# Editing a minibinder against a Dabb family protein

The target is a Dabb family protein from Clostridioides mangenotii.

Target sequence: MLSVNINARGGTMVRHVVFWNFDEKASTEEKFISSKKIKVDLENLGKIVNGVIEIKVSINPLSSSNVDIMLDSLFESEEDLINYQNHPEHKKIGEYVKSLMCSRKCFDSKE

Starting binder: QSEAERERDMRKISKAVDKYIDMPPEDILKVTSEQIKKKFEDLAKKGLNKSTVELGYKLFMVLFKELKKRAAEAEGGGEEGAKKKKKKKKQ

In silico complex, binder last:
Amino acid sequence: MLSVNINARGGTMVRHVVFWNFDEKASTEEKFISSKKIKVDLENLGKIVNGVIEIKVSINPLSSSNVDIMLDSLFESEEDLINYQNHPEHKKIGEYVKSLMCSRKCFDSKE
Amino acid sequence: QSEAERERDMRKISKAVDKYIDMPPEDILKVTSEQIKKKFEDLAKKGLNKSTVELGYKLFMVLFKELKKRAAEAEGGGEEGAKKKKKKKKQ
Repeated sequence: MLSVNINARGGTMVRHVVFWNFDEKASTEEKFISSKKIKVDLENLGKIVNGVIEIKVSINPLSSSNVDIMLDSLFESEEDLINYQNHPEHKKIGEYVKSLMCSRKCFDSKE
Repeated sequence: QSEAERERDMRKISKAVDKYIDMPPEDILKVTSEQIKKKFEDLAKKGLNKSTVELGYKLFMVLFKELKKRAAEAEGGGEEGAKKKKKKKKQ
């Protein structure tokens, strides 16, 4: 509901890409379960927050990859991205992710 | 048996169950625990390590039950039935 009141500005679409690596101490079973939980929770939040055009979390990288998880998302505007990131559920997911990962890289761009 | 082989088998298991994670609520509610069990039995028949398959099954069943719980809550709460009739597309 708050996004309806805040999103007054259409604007240039924004792509938001994030890469994570698991802490090296994470066990195979931790990686198996947590990667799927992260995918489910982030993608589900994207379905209920306004302004999310696309969202996909990829958790099965090929062996040529040097990152473990990728989020690839597209928002109607930069304001919509900020609203998604500030959502209380996003903050909870972020704390969970921080507890498991040793690195995060992010690339945001106008489309 | 080796750590590398175990990790390789877990990656195959993980990919094999991705479709359930991507299902919309009305579809995941139709999937039964027996169908999941048979899927994992088939993976073992394809040569994956049996104890690794059993571990993956136990881990995935925890998530599967959560997925069904969330899907049931979404169907019970939402009523605009026609709001999103789009099929999921892989391509």

All structures and outcomes here are computed, so treat them as plausible predictions that no measurement has checked.

## Trial 1: L59I

The predicted binding call for L59I is a loss against the starting design, our first template. On helix 4, the binder's L59 rests against the target's E29, F32 and I33. Isoleucine reaches the same residues, so the contacts alone don't explain the drop. Its branch near the backbone may fit less comfortably in this helix.

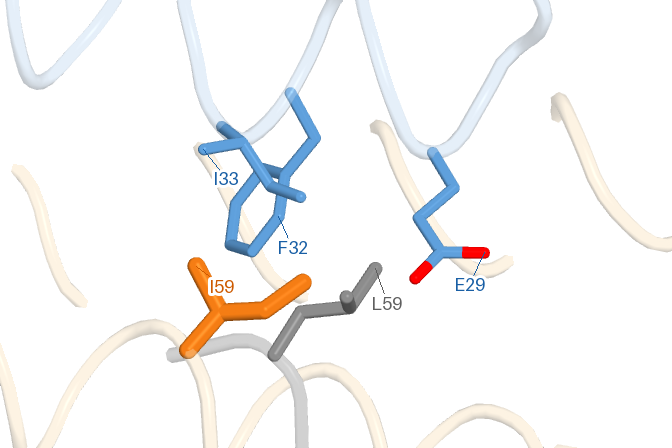
L59I beside target E29, F32 and I33, with the old side chain in gray, the new one in orange and target residues in blue. Dashes in these pictures mark polar contacts in a single prediction; the text follows the consensus of the predictions, so the two can differ.

## Trial 2: S14R and G56Y

In the S14R/G56Y variant, modelled binding is far weaker than in the template. S14, on helix 1, lies against target F32 and hydrogen-bonds to target K36 and N60, while G56, on helix 4, just grazes that same F32. The variant cannot be placed reliably on the target. Two bulky replacements for small residues could keep the surfaces apart, though their effects can't be separated here.

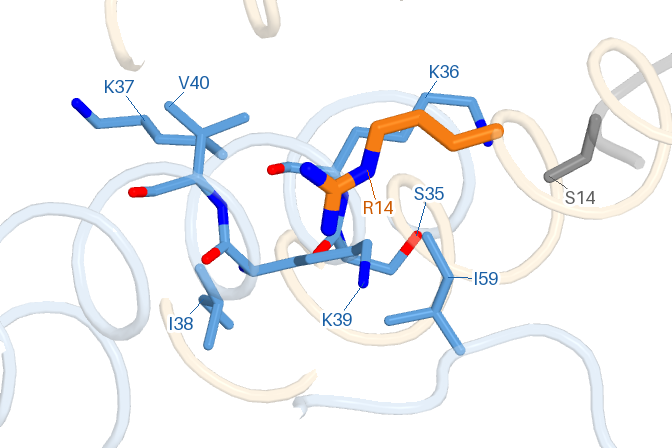
S14R, with the variant overlaid on the template's pose, among target S35, K36, K37, I38, K39, V40 and I59.

## Trial 3: S14Q

For binding to the target, S14Q is predicted to be strongly unfavorable. Again no trustworthy arrangement emerges to compare with serine's contacts to target F32, K36 and N60. Glutamine can also form hydrogen bonds, so its extra length is the likelier problem. Tight space at binder position 14 would fit the arginine result too.

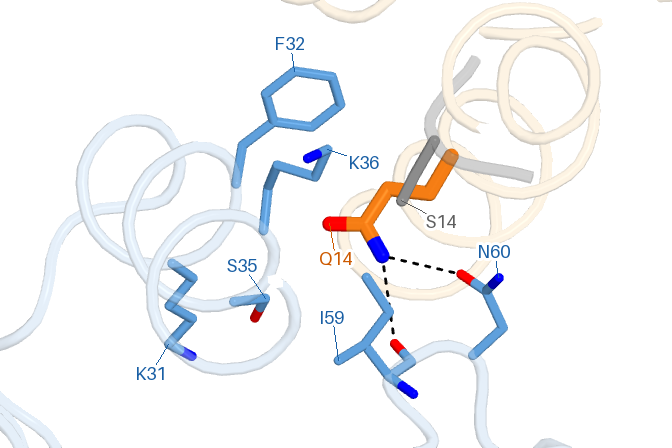
S14Q with target K31, F32, S35, K36, I59 and N60.

## Trial 4: M10L and L59A

Together, M10L and L59A appear to impair binding in the model. On helix 1, M10 touches target T28 and F32, whereas leucine keeps only T28. Alanine at 59 retains target F32 and I33 but loses E29. Binder V17 picks up target K36, which is apparently too little to offset the reduced reach of these side chains. Either edit, or both, could be responsible.

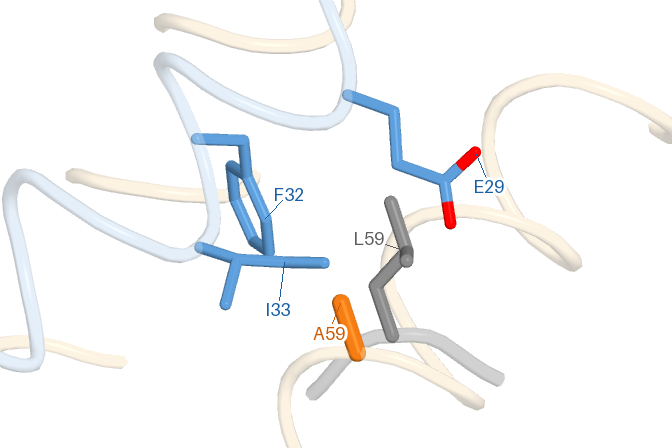
L59A with target E29, F32 and I33.

## Trial 5: A74E

The computed binding call for A74E is a gain. Alanine at this helix 4 position has no lasting contact with the target, while glutamate just reaches target N44 and K47. The contact is light, but a negative charge near a lysine plausibly adds attraction. A74E becomes part of the template.

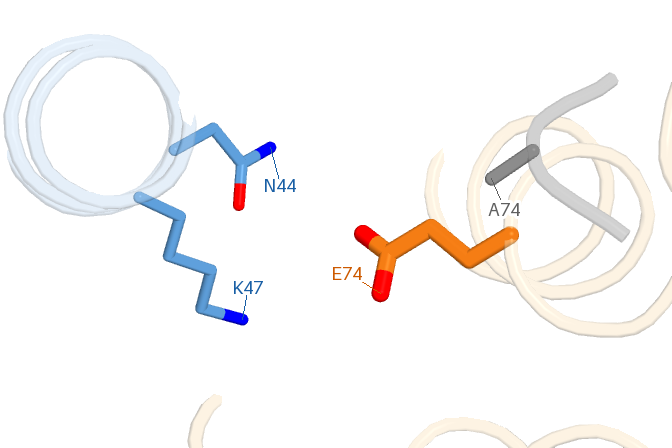
A74E with target N44 and K47.

## Trial 6: D22H

In the D22H variant, predicted binding is far weaker than in the template. D22, on helix 1, forms a salt bridge with target K39 while sitting near the like charge of target E43. With histidine, the model finds no dependable binding mode. A mostly neutral ring would remove both the attraction and the repulsion, which suggests that the bridge is worth more than the repulsion costs.

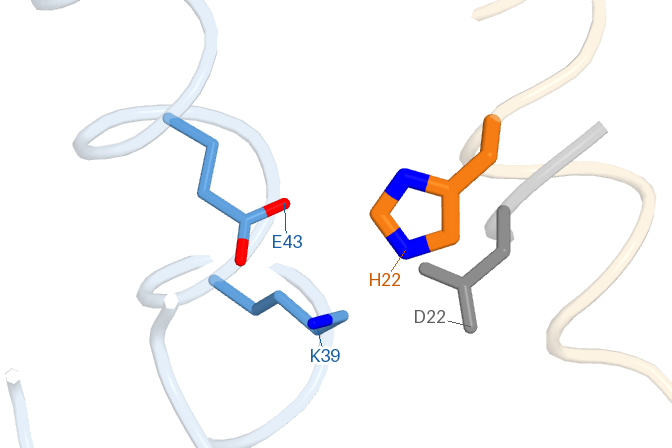
D22H with target K39 and E43.

## Trial 7: E7Y

E7Y comes out as unfavorable for modelled binding. E7, on helix 1, leans against target T28, and tyrosine only brushes it. The larger side chain thus buys no extra contact, though that small difference doesn't fully explain the loss.

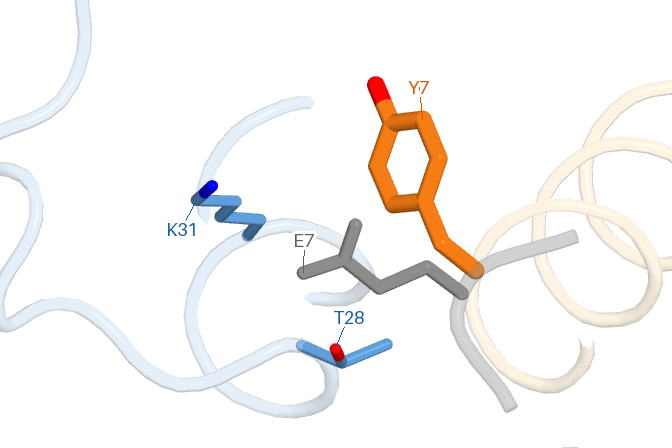
E7Y with target T28 and K31.

## Trial 8: L59Y

L59Y appears to weaken predicted binding. In the current template, L59 contacts target E29 and F32, while tyrosine meets E29 and I33, giving up F32. Isoleucine, tyrosine and alanine (the last in a double edit) have all done worse here, so leucine's particular shape probably matters.

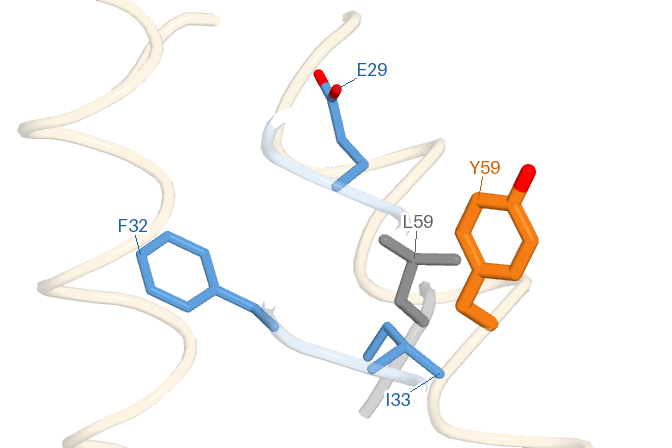
L59Y with target E29, F32 and I33.

## Trial 9: R70F and K89R

The predicted binding call for R70F with K89R, both on helix 4, is a large gain. R70 makes a salt bridge to target D41, and phenylalanine trades it for packing against target V40 and N44. Elsewhere, binder E66 gains a salt bridge to target K37, and binder S14 loses its hydrogen bond to target N60.

Position 89 makes no consistent target contact as lysine or arginine. The ring covering nonpolar surface is therefore the likelier source of the gain, although neither edit is tested alone. Both enter the template.

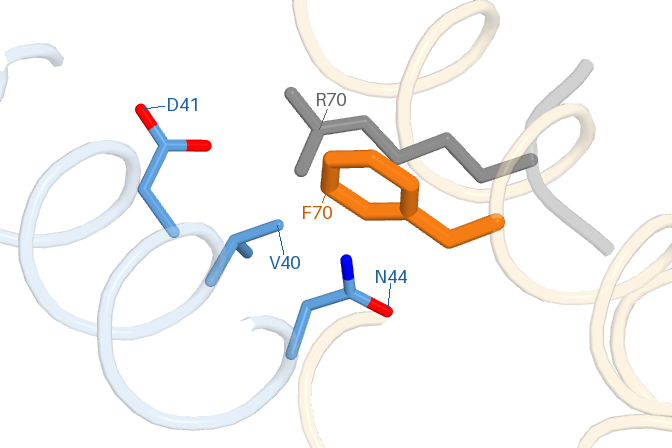
R70F with target V40, D41 and N44.

## Trial 10: M10Y

In the M10Y variant, computed binding is stronger than in the template. Tyrosine keeps methionine's contacts with target T28 and F32 and adds E29. A broad aromatic ring plausibly covers this patch, with its own phenylalanine, better than a flexible chain does. The gain comes even though binder S14 loses its packing with target F32 and a backbone hydrogen bond to target K36, and binder V17 eases off K36. M10Y is carried forward.

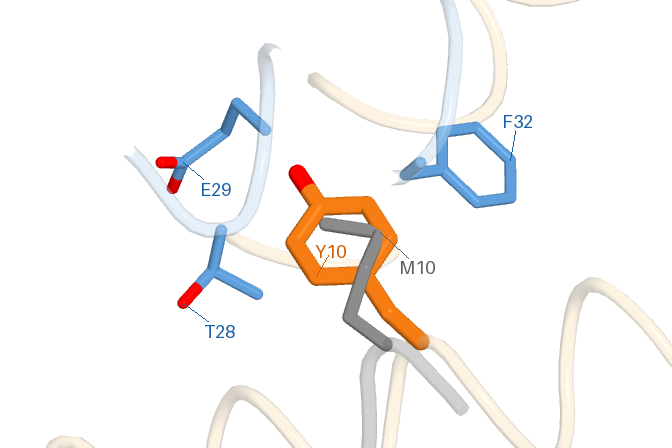
M10Y with target T28, E29 and F32.

## Trial 11: G56L

For binding, G56L is predicted to be very unfavorable. Leucine presses against target F32, which glycine only skims, but binder Y10 loses its own hold on F32. Binder E3 and E7 also lose their contacts with target T28. Y10 gains a hydrogen bond to target E29 and binder S14 regains F32, without rescuing the design. Bulk at 56 may crowd helix 1, consistent with the earlier variant containing G56Y.

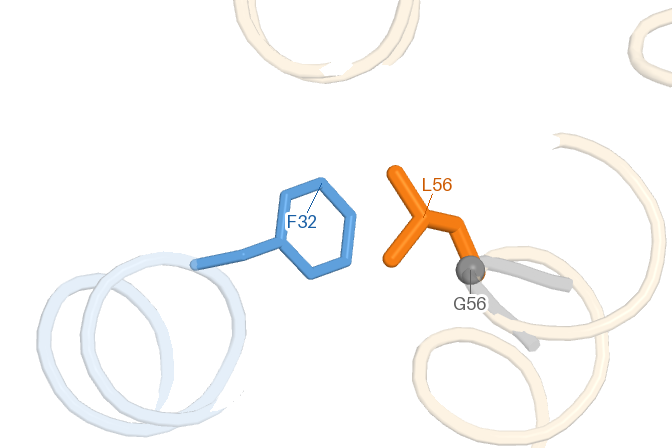
G56L with target F32.

## Trial 12: L63W

L63W appears to impair modelled binding severely. L63, on helix 4, nestles among target I33, K36, K37 and V40, and tryptophan keeps all but K37. The salt bridges from binder D18 to target K36 and from binder E66 to target K37 both disappear, although binder S14 and F60 gain contacts. The big ring probably overfills a spot where leucine fits between the lysines' hydrocarbon stems.

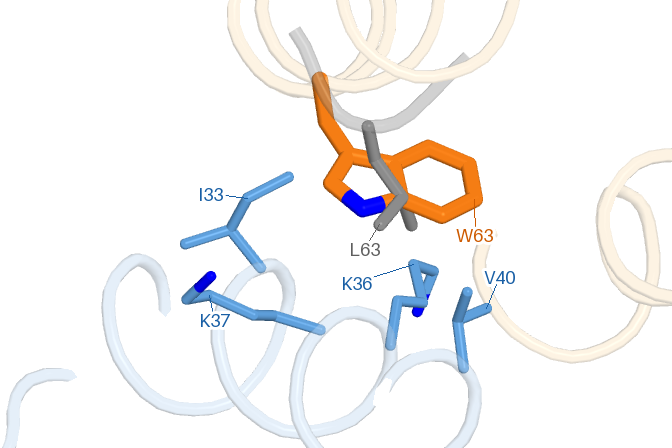
L63W with target I33, K36, K37 and V40.

## Trial 13: V17D and L67F

The computed binding call for V17D with L67F is a large loss. In the template, V17 on helix 1 lightly touches target K36, and L67 on helix 4 sits against target V40. Neither replacement holds a contact, and the binder shifts: its D18 loses the bridge to K36, and its I21 and L63 come off V40. A partly buried charge, an oversized ring or both could be the cause.

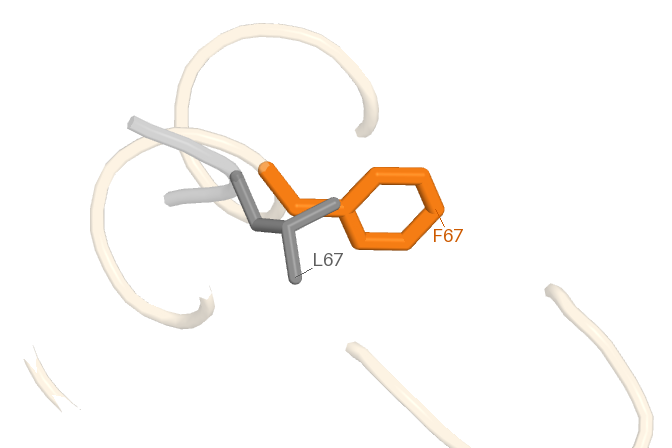
L67F, with the old binder overlaid on the new pose and no target residue near enough to draw.

## Trial 14: L67M

In the L67M variant, predicted binding is about as strong as in the template. Methionine preserves leucine's contact with target V40, as suits a flexible nonpolar side chain of similar size. Nearby, binder F70 moves from target V40 to K47 and binder E74 loses the salt bridge it makes to K47 in the template, while binder S14 and V17 gain packing. The template keeps L67.

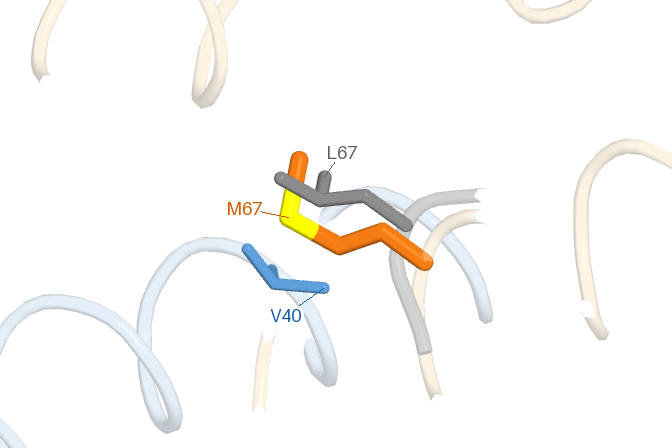
L67M with target V40.

## Trial 15: D18S and L55K

The pairing of D18S and L55K is unfavorable for predicted binding. On helix 1, serine keeps D18's hydrogen bond to target N60 but loses the salt bridge to target K36. On helix 4, lysine contacts target E29 just as L55 does, with no new bridge. Binder I21 and F70 also leave target V40, while binder S14 and V17 gain contacts. The missing charge at 18 is a reasonable suspect, but it isn't isolated.

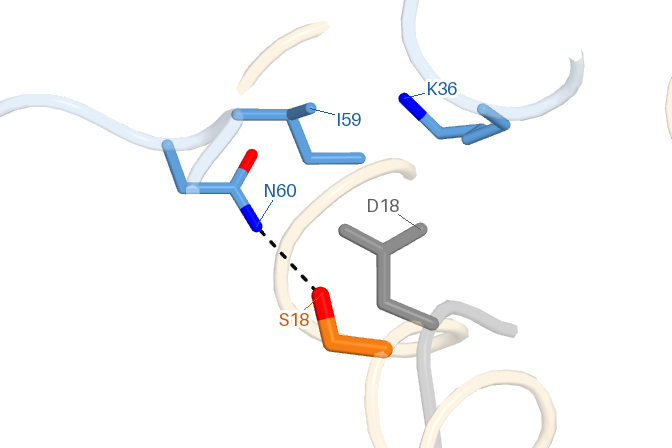
D18S with target K36, I59 and N60.

## Trial 16: E7F

E7F appears to leave modelled binding about the same, and it is not kept. Phenylalanine lies against target T28, as glutamate does. Farther off, binder F70 swaps target V40 for K47 and I48, and binder E74 loses its bridge to K47. Since a ring is tolerated at 7, tyrosine's earlier loss may reflect its hydroxyl or looser contact, though the templates differ.

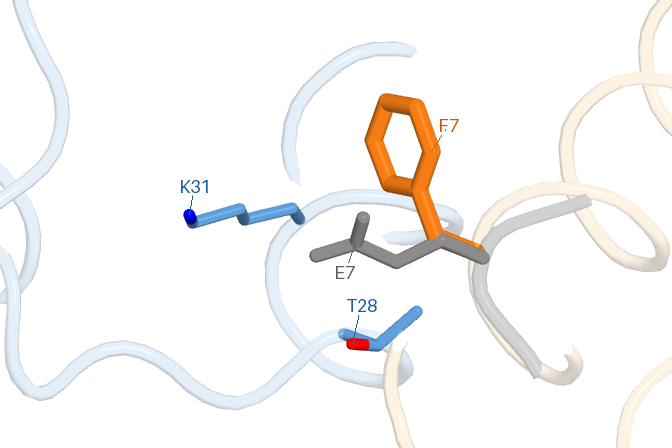
E7F with target T28 and K31.

## Trial 17: Y10M and L67E

The predicted binding call for Y10M with L67E is a loss. Methionine keeps target T28 and F32 but drops E29. Glutamate at 67 still touches target V40 and adds a hydrogen bond to target N44. Binder S14 and F60 gain contacts, but binder E66 loses its bridge to target K37 and binder F70 leaves V40. Undoing M10Y could account for the result, so the effect of L67E is uncertain.

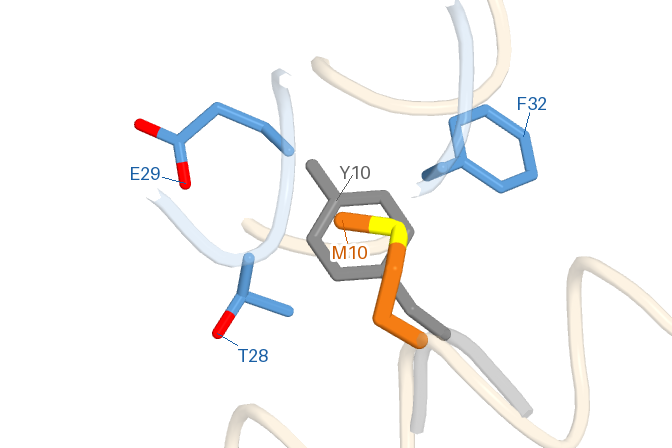
Y10M with target T28, E29 and F32.

## Trial 18: E74D

In the E74D variant, computed binding is about as strong as in the template. E74 forms a salt bridge with target K47, which the shorter aspartate only just reaches. A nearby negative charge may be enough, in keeping with A74E helping through light contact alone. The template keeps E74.

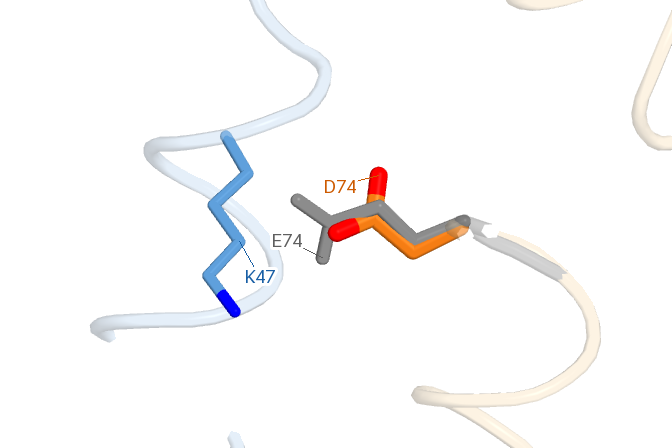
E74D with target K47.

## What this target wants from a binder

The best design carries M10Y, R70F, A74E and K89R, and is predicted to bind far better than the starting design, with a confidently modelled interface.

Final binder: QSEAERERDYRKISKAVDKYIDMPPEDILKVTSEQIKKKFEDLAKKGLNKSTVELGYKLFMVLFKELKKFAAEEEGGGEEGAKKKKKKRKQ

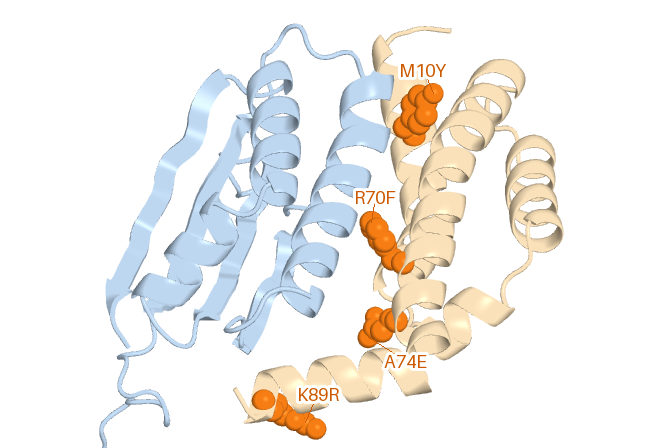
The whole final complex, with the target in pale blue, the binder in pale orange and side chains that differ from the start as orange spheres.

The predictions favor a snug, largely nonpolar strip on binder helices 1 and 4 that covers target F32, I33 and V40. On the binder, that means tyrosine at 10, leucine at 59 and 63, leucine or methionine at 67 and probably phenylalanine at 70, supported by the unedited I13 and I21.

Around that strip, they favor acidic side chains facing the target's lysines: binder D18, D22, E66 and E74 pair with target K36, K39, K37 and K47, respectively. D22 looks especially sensitive, while either acid serves at 74.

The predictions argue against enlarging binder S14 or G56, putting large rings at 59 or 63, and removing the charge at 22 or probably 18. They also disfavor aspartate at 17 combined with phenylalanine at 67. Aromatic rings seem to pay off toward the ends of the strip, at 10 and 70, while the middle appears to have little room to spare.